Student: The target is the ascorbate-specific PTS system EIIA component: MSSLNTILPREQIQVIEKMDSWQDAAKLAGQPLLKKGFITKNYIQSVIQSVNDYGPYMVIADYFALLHARPGEGVNHQSISLLVIKEPVDMLGKPVKIFMVLAAEDNQSHLDSLQKIMAIFMEPQNYQLILNGSKEEIITLFSERGIE

The starting antibody Fv, numbered sequentially along each chain, is: VH: QVQLTESGPGLVAPSQSLSITCTVSGFSLTDYGVHWVRQPPGKGLEWLVVIWWDDDKYYNSALKSRLSISKDNSKSQVFLKMNSLQTDDTAMYYCAREAFFDYWGQGTTLTVSS VL: DIELTQSPATLSVTPGDSVSLSCRASQSIDSILHWYQQKSHESPRLLIKYAKSLESGIPSRFSGSGSGTDFTLSINSVETEDFGMYFCQQSSLDSFTFGGGTKLEIK

Predicted starting complex, target first:
């Protein structure tokens, strides 16, 4: 059993003040994974295209978009990144501050990672810290969600 | 067809600076990171530096004080400078792309000798 | 600093032999390890990415395994074209460290 900081290390967490568009937010959220080679450019383009085709269905809670495409396509390694933007970004009529990219090699890995991440977000105090906290506070939160 | 081609001075005196260029084709520097890797004669590979599409740069920590990297997206060129050359900087210098180096240039030889 | 230690330094074999090359990381790098072949007077060539994913165009006699700190490149039934240097490389952080290499040579 590994801590969440193994799958969401500090270099895959970004906190910024403002972003002009959700498409730019999606691209920025994916950059740490692209630089590590965990995903291809096509993965982020598939996310953006799916939202363009089907609407903002990736907004799964207030201010929270879970950006994902088909497991295996454009995914070289199971990975997660987090971008928090202090000013809400409009995503086709929905305000979003939390852009999490989830890349899975297969359906089983996808489900396992999602369960771990959602456990953090189901606690209201954790959710508020992610929305409003500093980068270091957010990193500490994911570091403390360990093996237990 | 993805291609990377290195060019440089070949021979440089000790204490001088190296300037070498990687010219790329078949892809855009606005989409991919480019690395420099060197190989002394008969020895292994040593990663030096990367420049990413957004100008973010990561350096081999042992060499950081002597290295600089830049690029010109419109010319499809990446530039490496290395200061204070010594004879043990004699090597083949390669450029390569991505995090898992899927394409490499043919390399350019640098000899540091008086 | 992540160090990669490759062993053995040299491996002498006869064509047709099957071999395994080792790469050990000084700390866990998950599966974020890549393998390269370099023949005499050539640039390195990517063989395997992410410990076990065979690169397109690479013969299936090459395979990779491992995770964490211990990684293996296997060549089933070595062919004469396989002699040369083999390097491992990690990209798990903001560095891209190579191992020292293993020379595969004809016995």
């Amino acid at each position: 059993m590994s801590s969440l900081n193994t799958i969401l290390p500090r270099e895959q967490i970004q906190v910024i003040e403002k972003m002009d568009s959700w498409q730019d937010a999606a691209k920025l959220a994916g950059q740490p994974l692209l630089k590590k080679g965990f995903i291809t450019k096509n993965y982020i383009q598939s996310v953006i295209q799916s939202v363009n085709d089907y609407g903002p269905y990736m907004v799964i809670a207030d201010y929270f978009a879970l950006l994902h495409a088909r497991p295996g396509e454009g995914v070289n390694h199971q990975s997660i990144s987090l971008l928090v933007i202090k000013e809400p970004v409009d995503m086709l009529g929905k305000p979003v501050k939390i852009f999490m990219v989830l890349a899975a090699e297969d359906n089983q890995s996808h489900l396992d990672s999602l369960q771990k991440i959602m456990a953090i977000f189901m606690e209201p105090q954790n959710y508020q810290l992610i929305l409003n906290g500093s980068k270091e506070e957010i990193i500490t939160l994911f570091s403390e969600r360990g093996i237990e | 067809q993805v291609q990377l081609t290195e060019s440089g001075p070949g021979l440089v005196a000790p204490s001088q600076s190296l300037s070498i260029t990687c010219t790329v084709s078949g892809f855009s520097l606005t989409d991919y990171g480019v690395h420099w890797v060197r190989q002394p004669p008969g020895k292994g590979l040593e990663w030096l530096v990367v420049i990413w599409w957004d100008d973010d740069k990561y350096y081999n920590s042992a060499l950081k004080s002597r290295l600089s990297i830049s690029k010109d997206n419109s010319k499809s060129q990446v530039f490496l400078k290395m200061n204070s050359l010594q004879t043990d900087d004699t090597a083949m210098y390669y450029c390569a792309r991505e995090a898992f180096f899927d394409y490499w240039g043919q390399g350019t030889t640098l000899t540091v000798s008086s | 600093d992540i160090e990669l230690t490759q062993s053995p330094a040299t491996l002498s074999v006869t064509p047709g032999d099957s071999v395994s090359l080792s790469c050990r990381a000084s700390q866990s790098i998950d599966s974020i390890l890549h393998w390269y072949q370099q023949k005499s007077h050539e640039s390195p060539r990517l063989l395997i990415k992410y410990a076990k994913s065979l690169e397109s165009g690479i013969p299936s006699r090459f395979s990779g395994s491992g995770s964490g700190t211990d990684f293996t490149l296997s060549i089933n039934s070595v062919e004469t074209e396989d002699f040369g240097m083999y390097f491992c490389q990690q990209s798990s952080l903001d560095s891209f460290t190579f191992g020292g290499g293993t020379k595969l040579e004809i016995k």

Tutor: All structures and binding effects here are computed predictions, not measurements.

Student: The first trial is heavy-chain Tyr32Met + Ala99Ser + light-chain Ser91Arg. Ala99 rests against target Lys36, Ser91 grazes it, and Tyr32 has no stable contact. Is affinity expected to increase?

Tutor: No, a decrease is expected. The complex cannot be modelled reliably, leaving the cause unclear.

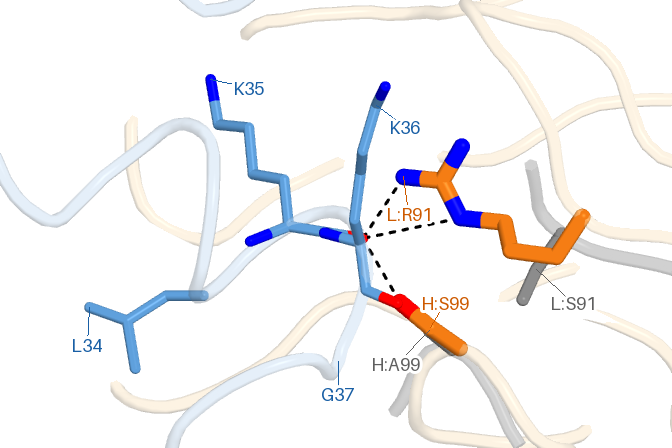
Heavy-chain Ala99Ser + light-chain Ser91Arg near target Lys36, with old side chains gray, new ones orange and target residues blue. Dashes in these pictures mark polar contacts in a single prediction; some don't hold up in repeat predictions, and the text doesn't count them.

Student: Next is heavy-chain Ala99Leu + light-chain Tyr50Asn + Ser91Pro. Tyr50 hydrogen-bonds to the target backbone at Lys36 and Gly37, and lies against Phe38, Asn76 and His77. Does complementarity improve?

Tutor: No, predicted binding worsens greatly, with no dependable pose. Asparagine may be too small to replace that ring.

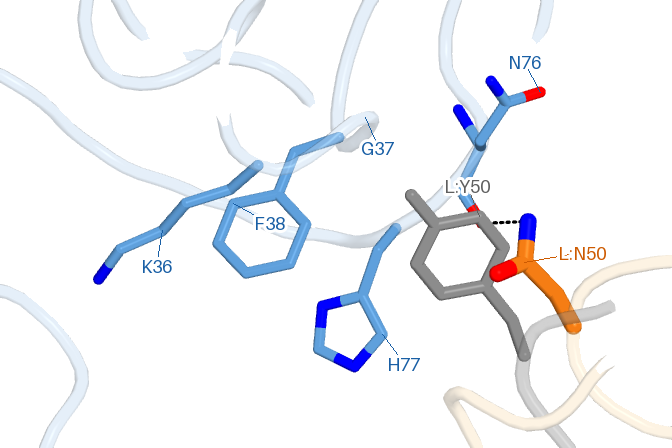
Light-chain Tyr50Asn beside target Phe38, Asn76 and His77.

Student: Does the binder attach better after heavy-chain Ala99Ile + Phe100Tyr + light-chain Tyr50Ser? Phe100, in CDR-H3, covers target Gly37.

Tutor: No, it is predicted to attach far less well, and its placement is uncertain. Losing the light-chain ring or crowding heavy-chain position 99 could be responsible.

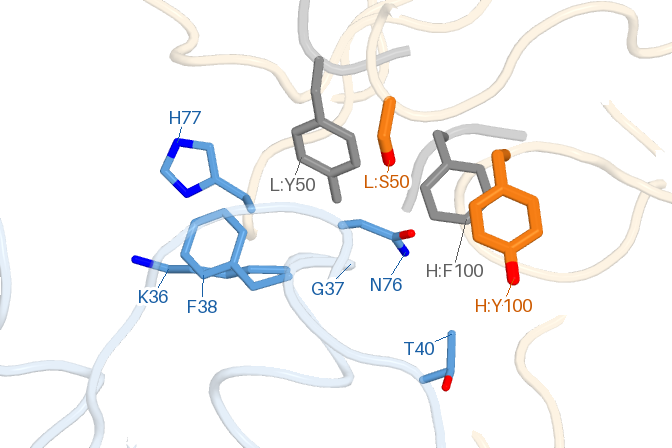
Light-chain Tyr50Ser + heavy-chain Phe100Tyr around target Gly37 and Phe38.

Student: Should heavy-chain Asp54Ala + light-chain Ser31Asn + Tyr50Val raise affinity? Asp54 forms a salt bridge with target Lys35, and Ser31 brushes target His77.

Tutor: No, a large drop is expected. No clear pose emerges, perhaps because a charge pair and an aromatic surface disappear together.

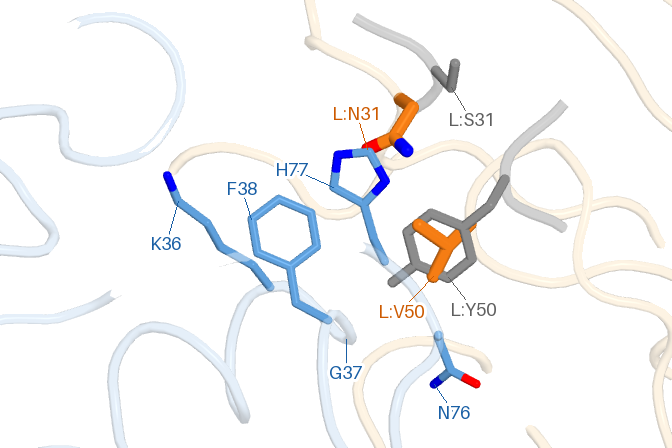
Light-chain Tyr50Val + Ser31Asn near target Phe38 and His77.

Student: Does heavy-chain Trp53Phe + light-chain Ile32Asp + Ser91Asp improve the fit? Trp53 leans on target Leu34 and Lys35, and Ile32 on target Phe38.

Tutor: No, computed binding is much worse, without a trustworthy structure. Aspartate probably makes a poor neighbour for the target's nonpolar Phe38, though no mutation is isolated.

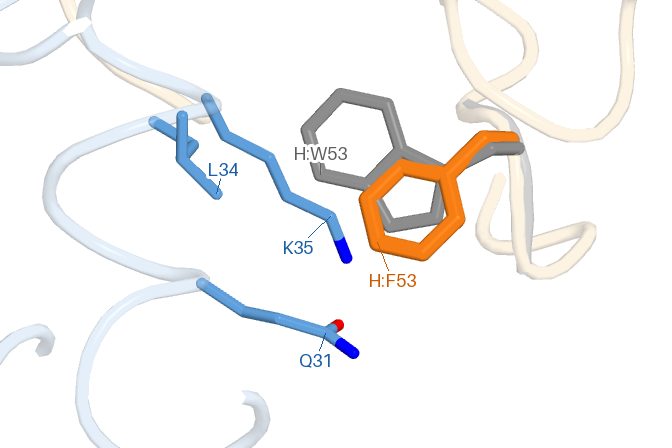
Heavy-chain Trp53Phe, overlaid on the baseline pose, near target Leu34 and Lys35.

Student: Is attachment better with heavy-chain Tyr58Ser + Ala99Asp + light-chain Ile32Met? Tyr58 only skims target Lys35.

Tutor: No, it is predicted to be far poorer, and the pose is unresolved. Placing an acid near target Lys36 does not guarantee a useful salt bridge.

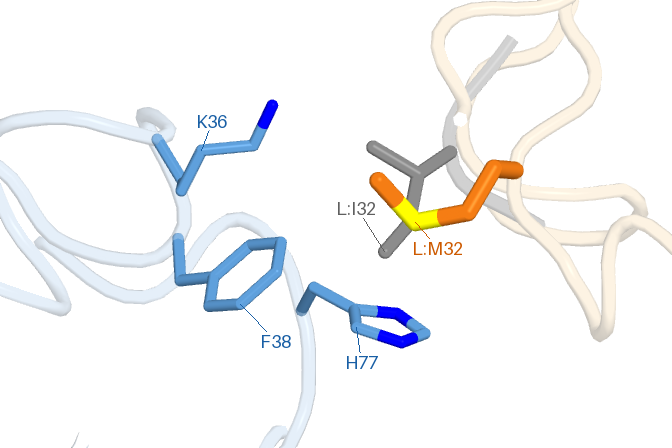
Light-chain Ile32Met beside target Phe38.

Student: Is higher affinity expected from heavy-chain Trp52Val + Asp54Asn + light-chain Asp30His? Trp52 presses against target Lys35, while Asp30 grazes target His77.

Tutor: No, a steep decrease is expected, with no reliable placement. Target Lys35 plausibly suffers from losing both an aromatic neighbour and a charged partner.

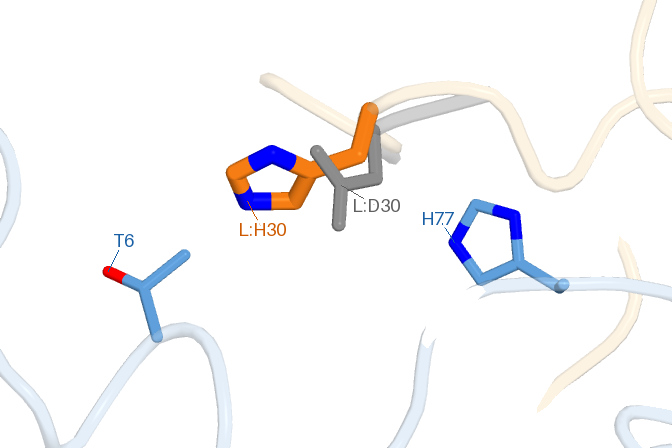
Light-chain Asp30His, overlaid on the baseline pose, near target Thr6 and His77.

Student: Does heavy-chain Asp54Val + Ala99Gly + light-chain Leu93Met improve complementarity? Leu93 lightly touches target Glu11 and Lys36.

Tutor: No, modelled binding worsens sharply. The geometry is uncertain, but removing the acid at heavy-chain position 54 is again a suspect.

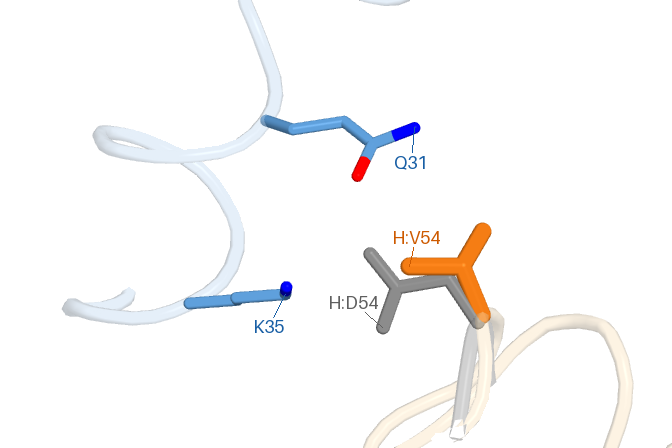
Heavy-chain Asp54Val, overlaid on the baseline pose, near target Gln31 and Lys35.

Student: Does the binder hold better after light-chain Asp30Gly + Lys49Arg + Phe96Ile? Framework residue Lys49 just reaches target Asn76, and Phe96 has no lasting contact.

Tutor: No, predicted binding is about as before, so the starting design remains the baseline. Gly30 makes no stable contact, Arg49 and Ile96 behave like their predecessors, and light-chain Leu93 settles against target Lys35 and Lys36. The mutated positions seem peripheral here.

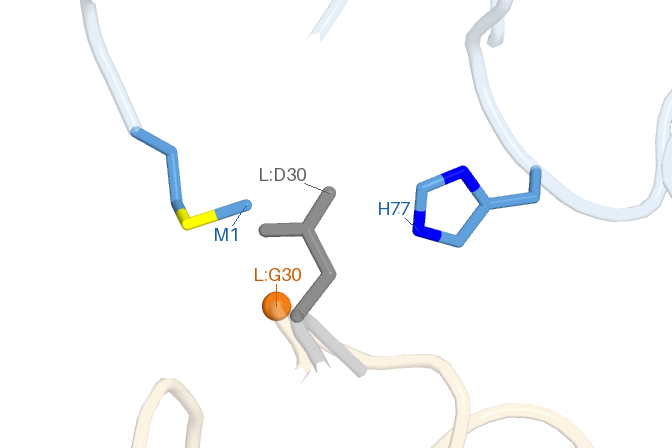
Light-chain Asp30Gly with target Met1 and His77.

Student: Should affinity rise with heavy-chain Asp54Gly + light-chain Tyr50Val + Ser92Pro? The Ser92 backbone hydrogen-bonds to target Lys36.

Tutor: No, a large fall is expected, with no convincing pose. The acid and ring are gone again, and proline may also distort CDR-L3.

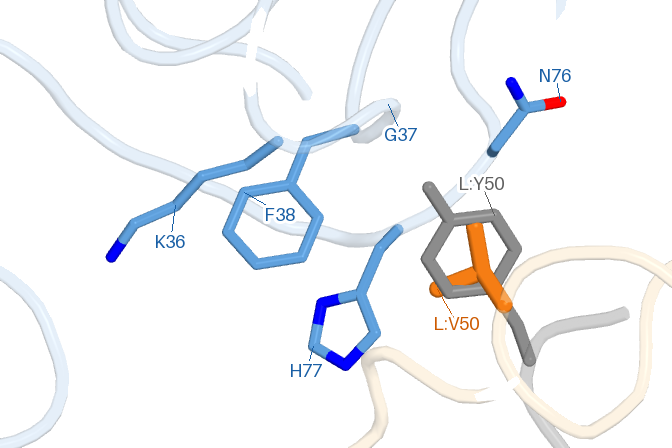
Light-chain Tyr50Val near target Lys36, Gly37 and Phe38.

Student: Does heavy-chain Trp52Phe + Asp54Glu + light-chain Ile32Leu improve the fit? The first two original residues meet target Lys35, and the third meets target Phe38.

Tutor: Yes, predicted binding improves, and this becomes the baseline. Phe52 and Leu32 keep those contacts, and Glu54 keeps the salt bridge. Conserved chemistry probably preserves the interface, but the contacts do not explain the gain.

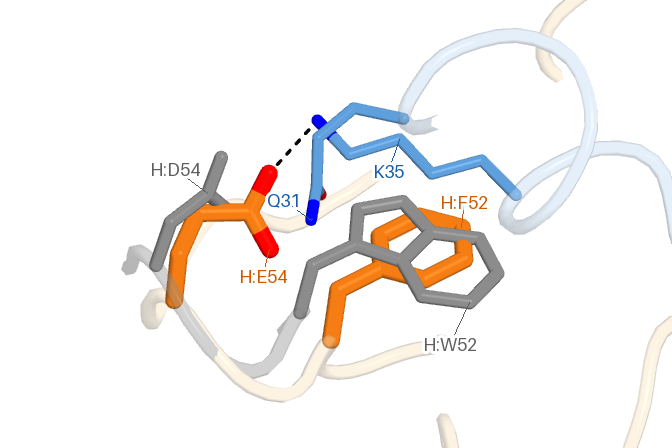
Heavy-chain Asp54Glu + Trp52Phe beside target Gln31 and Lys35.

Student: Does it attach better after light-chain Tyr50Asp + Ser92Glu + Leu93Arg? Tyr50 retains its original contacts; Ser92 and Leu93 brush target Glu11, and Ser92 also target Lys36.

Tutor: No, far weaker attachment is predicted, with no settled pose. A small charged residue probably substitutes poorly for the ring.

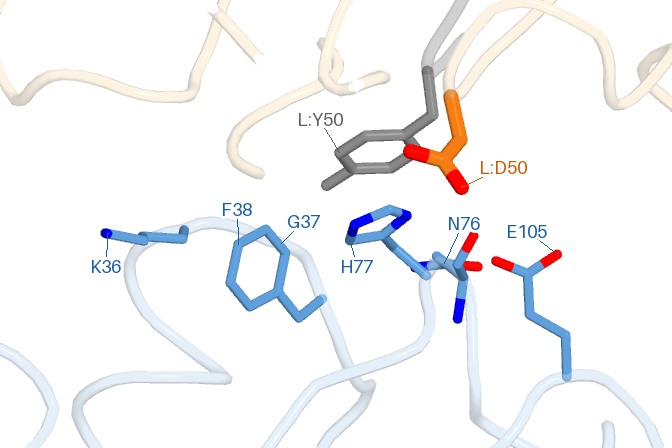
Light-chain Tyr50Asp near target Phe38, Asn76 and His77.

Student: Is heavy-chain Phe52Tyr + light-chain Leu32Ile + Tyr50Phe expected to increase affinity? Phe52 contacts target Lys35, while Leu32 and Tyr50 share target Phe38.

Tutor: Yes, an increase is expected, and all three carry forward. Tyr52 stays on target Lys35, the restored Ile32 touches target Phe38 and His77, and light-chain Asp30 gains a hydrogen bond to that histidine. Phe50 loses the backbone hydrogen bonds but covers target Gly37, Phe38, Asn76 and His77, suggesting that the ring matters more than the hydroxyl.

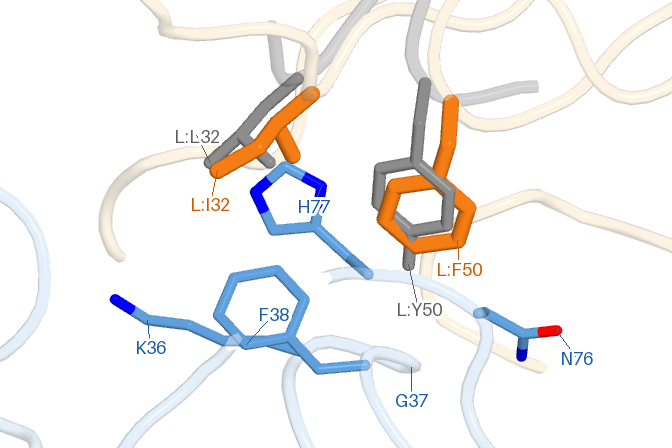
Light-chain Tyr50Phe + Leu32Ile beside target Phe38 and His77.

Student: Does heavy-chain Trp53Arg + light-chain Ser31Gly + Phe50Gly improve complementarity? Trp53 now hydrogen-bonds to target Gln31, besides lying against it, Leu34 and Lys35.

Tutor: No, computed binding worsens greatly, and the arrangement is uncertain. Removing a ring from each chain likely strips away too much packing.

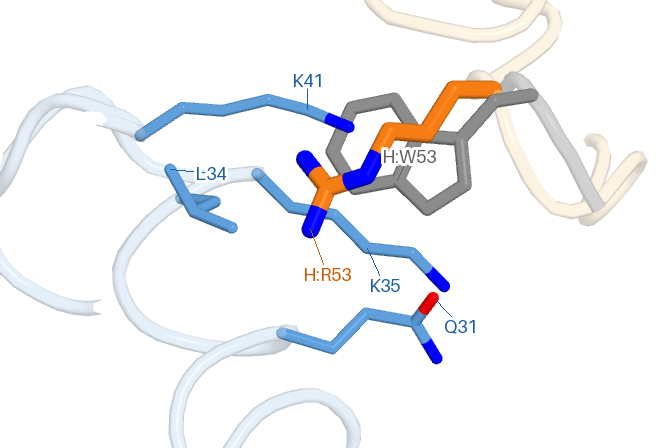
Heavy-chain Trp53Arg, overlaid on the baseline pose, near target Gln31, Leu34 and Lys35.

Student: Is attachment better with heavy-chain Glu98Tyr + light-chain Asp30Leu + Lys49Arg? Glu98 grazes target Leu34, and Asp30 has its bond to target His77.

Tutor: No, it is predicted to be much worse. Tyr98 covers target Gly37 and hydrogen-bonds to the target's Ile39 backbone, while Arg49 still skims target Asn76. Leu30 meets target Thr6, but the histidine bond is gone. That loss may be the cost, since glycine was tolerated here before the bond existed.

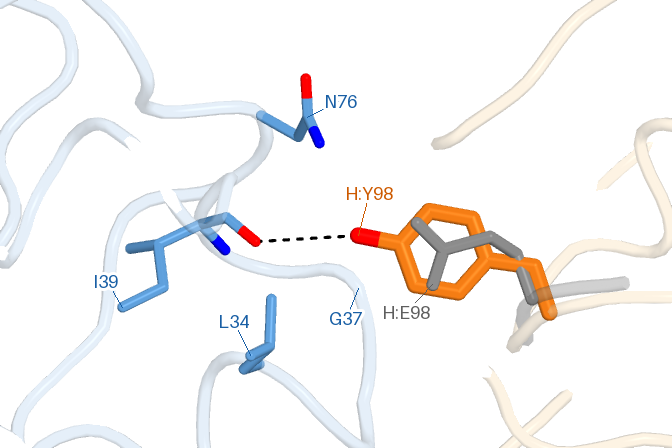
Heavy-chain Glu98Tyr near target Gly37 and Ile39.

Student: Should heavy-chain Asp31Trp + Glu54Asp + Glu98Tyr raise affinity? Asp31 forms a salt bridge with target Lys41; Glu54 forms one with target Lys35 and hydrogen-bonds to target Gln31.

Tutor: Yes, an increase is expected, making this the baseline. Trp31 trades the salt bridge for packing against target Leu34 and Lys41, Asp54 keeps both polar interactions, and Tyr98 again engages target Gly37 and Ile39. Heavy-chain Phe100 gains target Asn76 and light-chain Leu93 gains target Lys35, while light-chain Ile32 leaves target His77. Added aromatic packing plausibly helps, though no single mutation can take the credit.

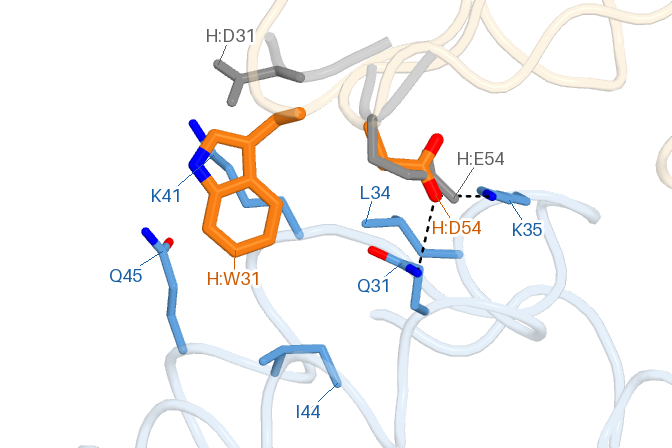
Heavy-chain Asp31Trp + Glu54Asp near target Gln31, Leu34, Lys35 and Lys41.

Student: Which design is best overall?

Tutor: That last one, predicted to bind far better than the start. Its net mutations are heavy-chain Asp31Trp + Trp52Tyr + Glu98Tyr + light-chain Tyr50Phe, giving: VH: QVQLTESGPGLVAPSQSLSITCTVSGFSLTWYGVHWVRQPPGKGLEWLVVIYWDDDKYYNSALKSRLSISKDNSKSQVFLKMNSLQTDDTAMYYCARYAFFDYWGQGTTLTVSS VL: DIELTQSPATLSVTPGDSVSLSCRASQSIDSILHWYQQKSHESPRLLIKFAKSLESGIPSRFSGSGSGTDFTLSINSVETEDFGMYFCQQSSLDSFTFGGGTKLEIK

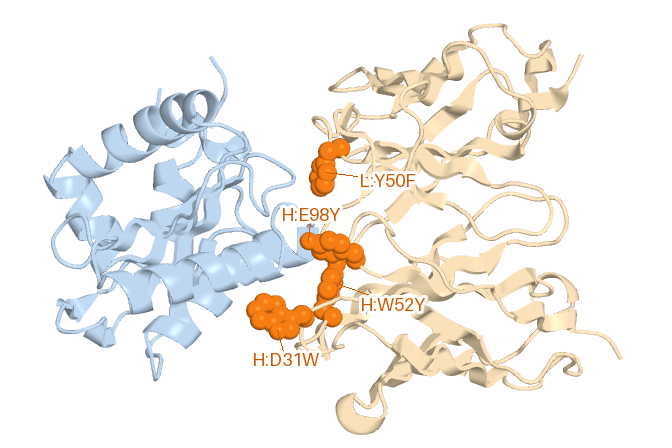
The final complex, with the target pale blue, the binder pale orange and side chains that differ from the start as orange spheres.

Student: What does this target want from a binder?

Tutor: The predictions favor surrounding the target's helical Lys35 with aromatics at heavy-chain 52 and 53 and acids at 54 and 56, matching lysine's hydrocarbon stem and charged tip. Target Phe38 suits a ring at light-chain 50 and a branched hydrophobic residue at light-chain 32, with light-chain Asp30 bonding to target His77. The best model also has heavy-chain Trp31 against target Leu34 and Lys41, and heavy-chain Tyr98 and Phe100 over the target's loop at Gly37.

They disfavor losing the ring at light-chain 50 or the charge at heavy-chain 54, and replacing heavy-chain Trp53 or Ala99. Every such variant is predicted to bind worse, although each carries other mutations too, so these preferences remain inferences.